The target is a YezG family immunity protein from Pararhizobium.

Target sequence: MATLDSPAEIYNHVFDALLMLPEGDWLEIHLHADVDDGSVGLTADYRTNTDSTENLDVRKLDHSVSKAIRDLRRIMAGSTGKEWTKAHFLLKRSGEYSVHFD

Starting nanobody, numbered sequentially like the target: QVQLVEYGGGSVQAGGYLRLSCVASGSGLFLRTMGWYRQAPGKERELVASITSRGSTNYADSVKGRFTISRDNAKNTVYLQMNSLKPEDTAVYYCAAALGFRSSFDYWGQGTQVTVSS

All structures and binding effects described here are computed predictions, not experimental findings.

## Step 1: positions 30, 53 and 101

The binder changes are F to M at position 30, S to T at position 53 and F to L at position 101. F30 nestles among target N12, F15, D16, L91 and Y97, with a backbone hydrogen bond to G95. S53 hydrogen-bonds to target N12 and D16, and F101 rests on target L19.

The modelled interface deteriorates sharply. No reliable pose emerges, and the three effects cannot be separated.

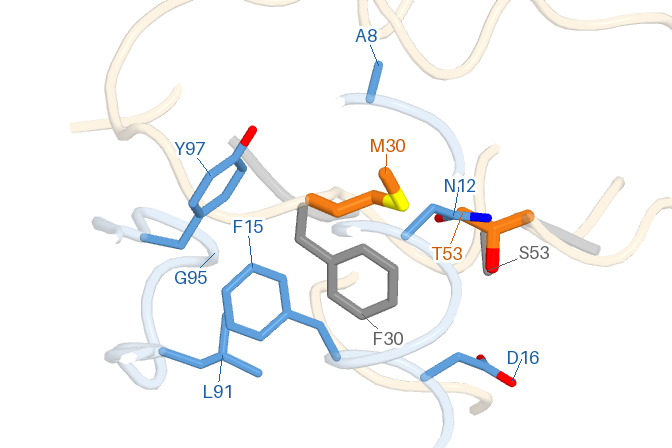
F to M at position 30 and S to T at position 53, overlaid on the earlier pose near target N12, F15 and D16, with old side chains gray, new ones orange and target residues blue. These views use one predicted model apiece and draw its polar contacts as dashes; the description keeps to bonds found in a majority of the models.

## Step 2: positions 28, 29 and 54

This step combines G to V at position 28, L to V at position 29 and R to K at position 54. G28 shares a backbone hydrogen bond with target Y97, and L29 leans on target E96. R54 hydrogen-bonds to target H13 and forms a salt bridge with D16.

Again the modelled interface deteriorates greatly. The binder's placement becomes uncertain, and no single change can be blamed.

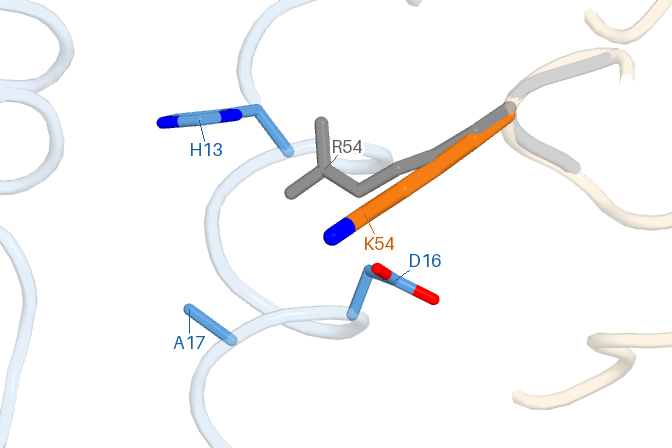
R to K at position 54, overlaid on the earlier pose beside target H13 and D16.

## Step 3: positions 30 and 107

F to M at position 30 now accompanies Y to D at position 107. F30 occupies its site by target F15 and L91, while Y107 lies against target S94 and hydrogen-bonds to its backbone.

A large deterioration of the modelled interface follows, leaving no dependable pose. Losing either aromatic ring could plausibly cost packing.

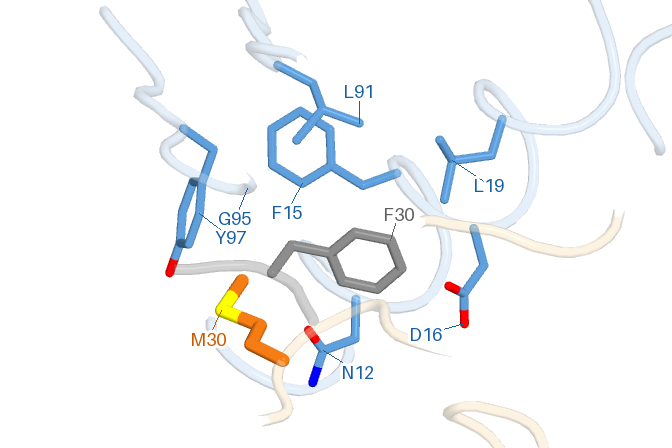
F to M at position 30 near target F15, L91 and Y97.

## Step 4: position 53

S to K at position 53 replaces the small residue that hydrogen-bonds to target N12 and D16.

The modelled interface deteriorates severely, and the binder finds no clear placement. Although lysine complements the charge of target D16, it is probably too long for this close approach to the helix.

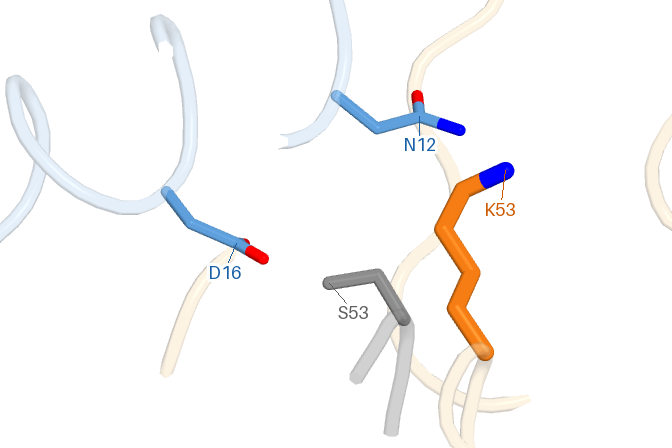
S to K at position 53 beside target N12 and D16.

## Step 5: positions 53 and 99

S to M at position 53 is paired with L to R at position 99. S53 bonds to the target helix, and L99 contacts target L19, W26, L91, R93 and G95.

The pair makes the modelled interface deteriorate greatly, with no trustworthy pose. Methionine lacks serine's hydroxyl, and arginine brings charge to a largely nonpolar patch, so either may be responsible.

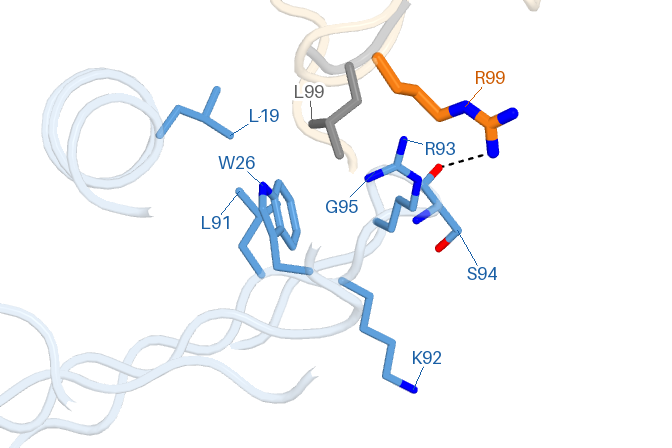
L to R at position 99 near target L19, W26 and R93.

## Step 6: positions 28 and 53

The changes are G to P at position 28 and S to T at position 53. G28 bonds to the backbone of target Y97, and S53 to target N12 and D16.

The modelled interface deteriorates markedly, and the pose is unresolved. Proline restricts the backbone and has no amide hydrogen, which may disturb the loop, though threonine could also contribute.

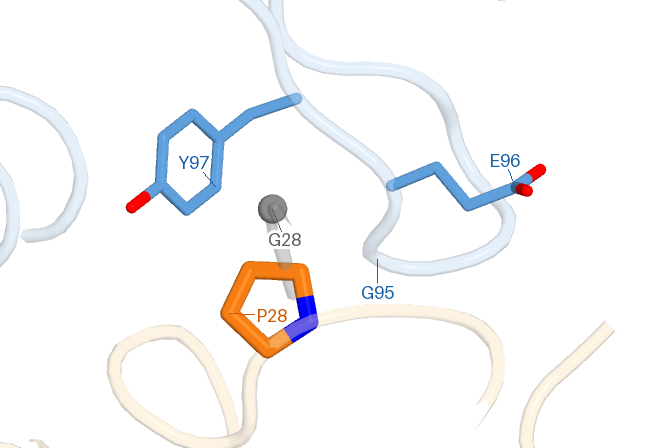
G to P at position 28, overlaid on the earlier pose by target E96 and Y97.

## Step 7: positions 29 and 106

L to W at position 29 comes with D to E at position 106. L29 touches target E96, whereas D106 has no lasting target contact.

The modelled interface improves, and this variant becomes the parent sequence. W29 spreads across target S94, G95 and E96, and the binder's framework residue N73 now meets target N12. E106 still has no stable partner. The broad indole seems the likelier cause, although the changes are not separated.

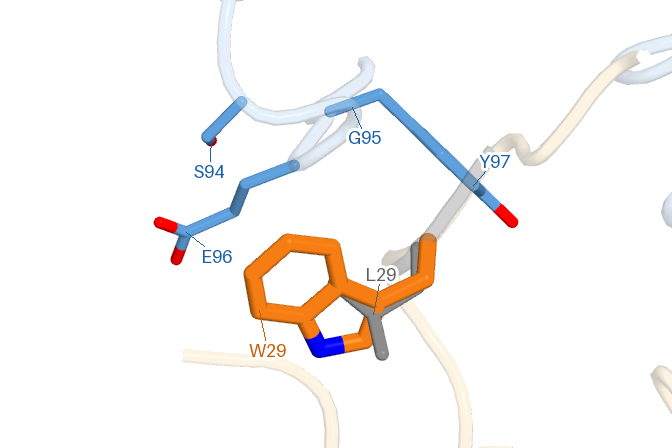
L to W at position 29 against target S94, G95 and E96.

## Step 8: positions 101 and 102

Next come F to Y at position 101 and R to L at position 102. In the parent sequence, F101 only grazes target L19, and R102 sits near the like charge of target R93.

The modelled interface is essentially unchanged, so the parent sequence stays. Y101 brushes target L19 and W26, and L102 makes no persistent contact. Removing the apparent repulsion brings no evident gain in this pairing.

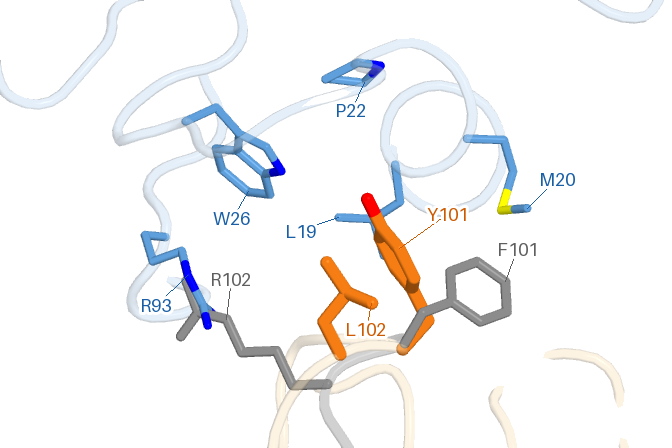
F to Y at position 101 and R to L at position 102 near target L19, W26 and R93.

## Step 9: position 30

F to Y at position 30 adds a hydroxyl to the ring lying among target N12, F15, D16 and L91.

The modelled interface deteriorates, and the change is dropped. Y30 gains a hydrogen bond to target D16 and reaches L19, but binder N73 loses target N12 and binder L99 loses target L19. In this setting, the new bond may not repay the disturbance to neighbouring contacts.

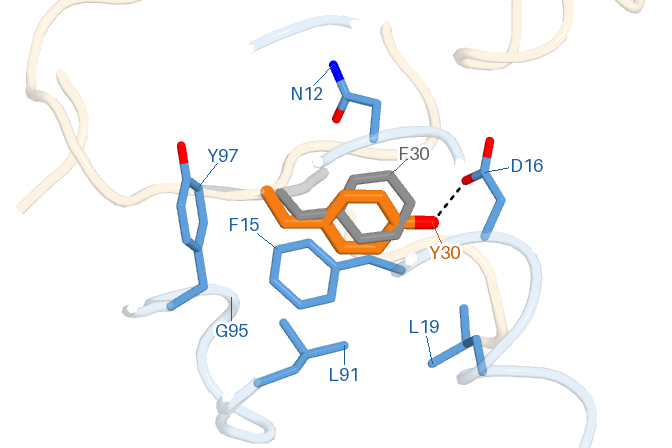
F to Y at position 30 among target F15, D16 and L19.

## Step 10: positions 30 and 54

F to R at position 30 joins R to S at position 54. F30 sits against target F15 and L91, and R54 forms a salt bridge with target D16.

Here the modelled interface deteriorates heavily, and no convincing pose remains. A charged chain probably suits the ring's partly hydrophobic site poorly, but this step cannot distinguish that from the loss of R54.

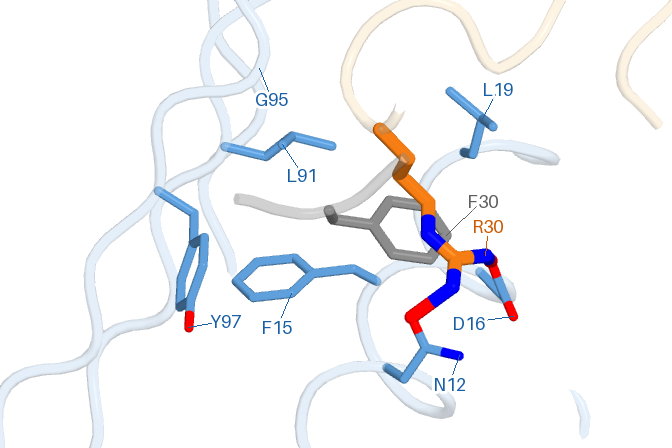
F to R at position 30 near target F15, D16 and L91.

## Step 11: position 101

F to K at position 101 replaces a ring in light contact with target L19.

The modelled interface holds steady, and the parent sequence is retained. K101 lies against target M20, and binder R54 regains a hydrogen bond to target H13. This position apparently does not need an aromatic residue.

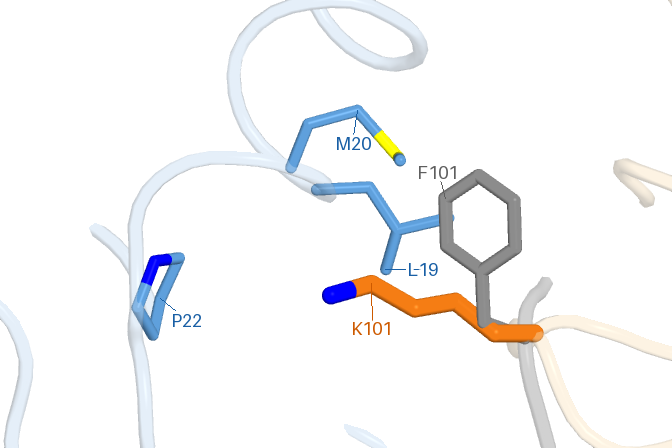
F to K at position 101 beside target L19 and M20.

## Step 12: position 28

G to T at position 28 places a branched side chain where the binder backbone bonds to target Y97.

This alone makes the modelled interface deteriorate sharply, with no settled pose. The loop may need glycine's small size or its unusual backbone freedom.

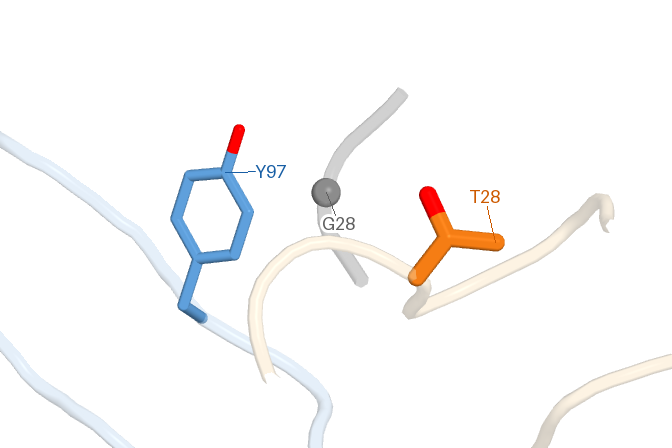
G to T at position 28, overlaid on the earlier pose by target Y97.

## Step 13: position 99

L to Q at position 99 puts an amide in place of the leucine touching target L19, W26, L91 and R93.

The deterioration of the modelled interface is large. Q99 keeps no consistent contact with the target, suggesting that this site calls for a nonpolar side chain.

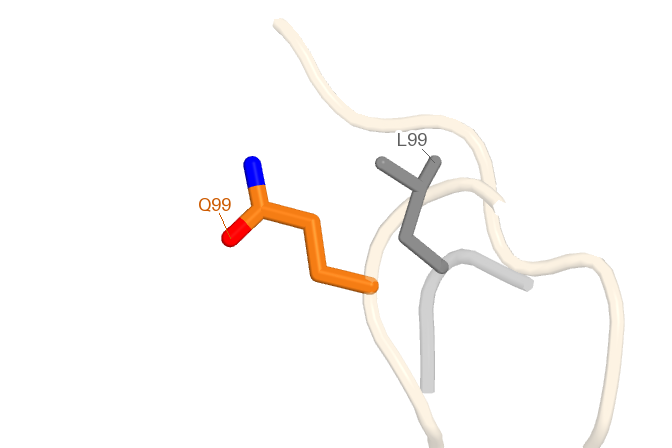
L to Q at position 99, with the old binder overlaid on the new pose and no target residue close enough to draw.

## Step 14: position 28

G to Y at position 28 introduces a large ring at the backbone link to target Y97.

The modelled interface deteriorates greatly. The binder adopts a different pose, with Y28 against target S94 and G95 and its bond to Y97 gone. As with valine, proline and threonine, the original arrangement seems unable to accommodate the replacement.

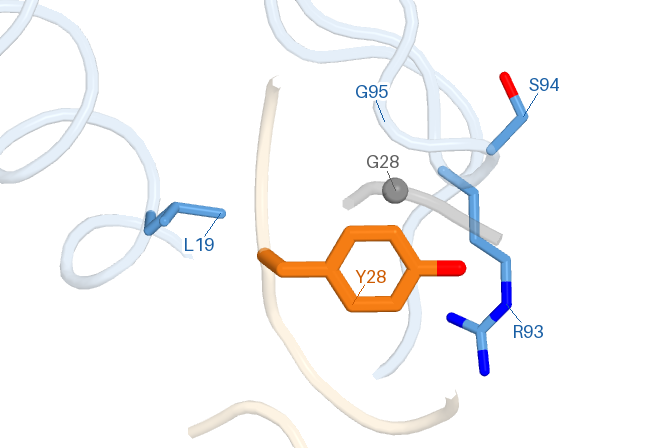
G to Y at position 28 near target S94 and G95, with the old binder overlaid on the new pose.

## Step 15: position 29

W to V at position 29 shrinks the side chain covering target S94, G95 and E96.

The modelled interface deteriorates, so W29 stays. V29 merely skims target G95, E96 and Y97. Binder Q1 gains a hydrogen bond to target E96 and binder F30 reaches target Y97, but these apparently do not make up for the indole's broad surface.

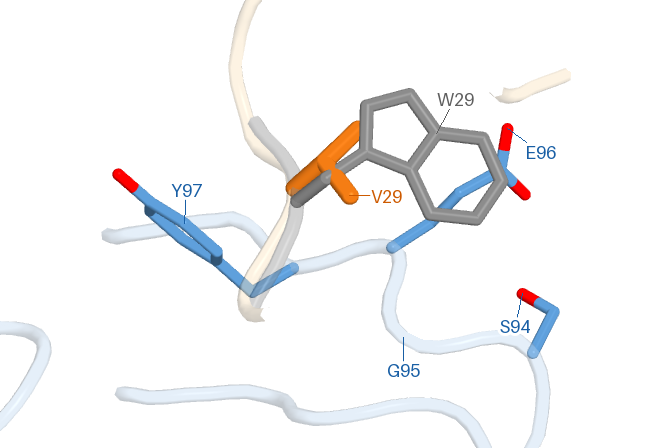
W to V at position 29 by target G95, E96 and Y97.

## Step 16: position 99

L to I at position 99 moves the branch point of the side chain contacting target L19, W26, L91 and R93.

The modelled interface improves, giving a new parent sequence. I99 settles against target S94 and G95, and binder R102 gains a salt bridge with target D25. Isoleucine stays nonpolar, and its shape may seat the loop better, though the contacts alone do not explain the gain.

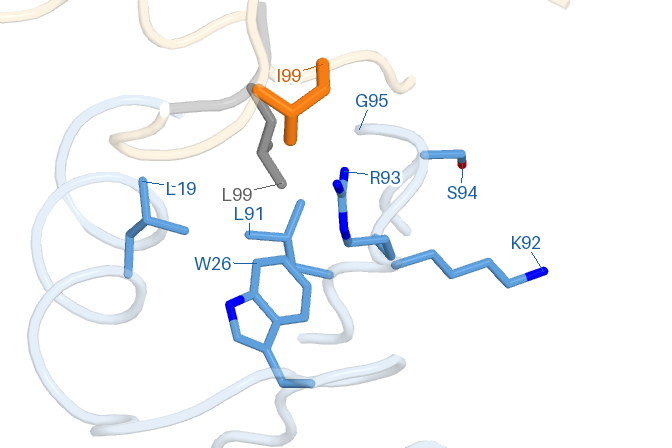
L to I at position 99 near target L19, S94 and G95.

## Step 17: positions 30, 54 and 101

The changes are F to Y at position 30, R to S at position 54 and F to R at position 101. F30 lies among target N12, F15, D16 and L91, R54 pairs with target D16, and F101 now rests on target L19 and M20.

Together they improve the modelled interface, and all three are kept. Y30 preserves the ring's contacts and hydrogen-bonds to target D16, which S54 only grazes. R101 retains target L19 and M20 and bonds to the backbone of P22. Binder N73 gains a hydrogen bond to target E9, while binder R102 loses target D25.

Tyrosine alone was unfavorable in step 9. Shortening residue 54 may free target D16 for the hydroxyl, but I99 and R101 also differ, so no one change earns the credit.

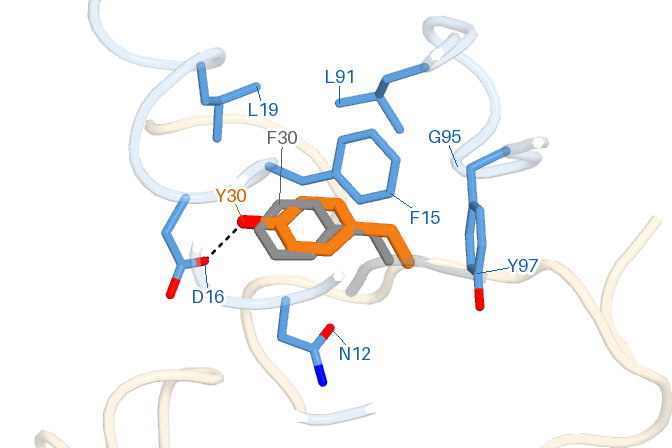
F to Y at position 30 among target N12, F15, D16 and L91.

## What the predictions favor

The best design carries W29, Y30, S54, I99, R101 and E106. Its modelled interface is confidently placed and greatly improved over the start.

Final sequence: QVQLVEYGGGSVQAGGYLRLSCVASGSGWYLRTMGWYRQAPGKERELVASITSSGSTNYADSVKGRFTISRDNAKNTVYLQMNSLKPEDTAVYYCAAAIGRRSSFEYWGQGTQVTVSS

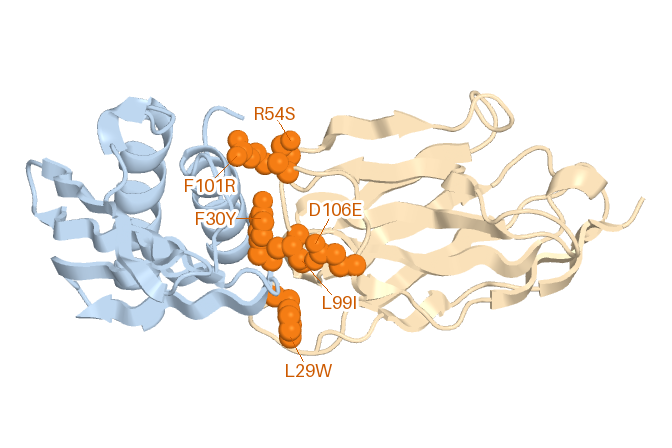
The final complex, with the target pale blue, the binder pale orange and side chains differing from the start as orange spheres.

The predictions favor a CDR1 that bonds backbone to backbone with target G95 and Y97. It uses glycine at 28, a broad tryptophan at 29, and an aromatic ring at 30 against target F15 and L91. Tyrosine at 30 is favored only in the company of the later changes.

Along the target helix, binder S53 hydrogen-bonds to D16, binder N73 bonds to E9, and binder R32 rests on L19. The salt bridge from position 54 is dispensable in the final combination.

In CDR3, position 99 favors a branched nonpolar residue, preferably isoleucine, while 101 accepts aromatic or long basic side chains. Binder Y107 bonds to the backbone of target S94, and binder E106 ends up in a salt bridge with target R93, although neither is tested alone.

The predictions argue against replacing glycine at 28, shrinking 29, lengthening 53 or making 99 polar. Every variant without a ring at 30 also fares poorly, though always alongside other changes.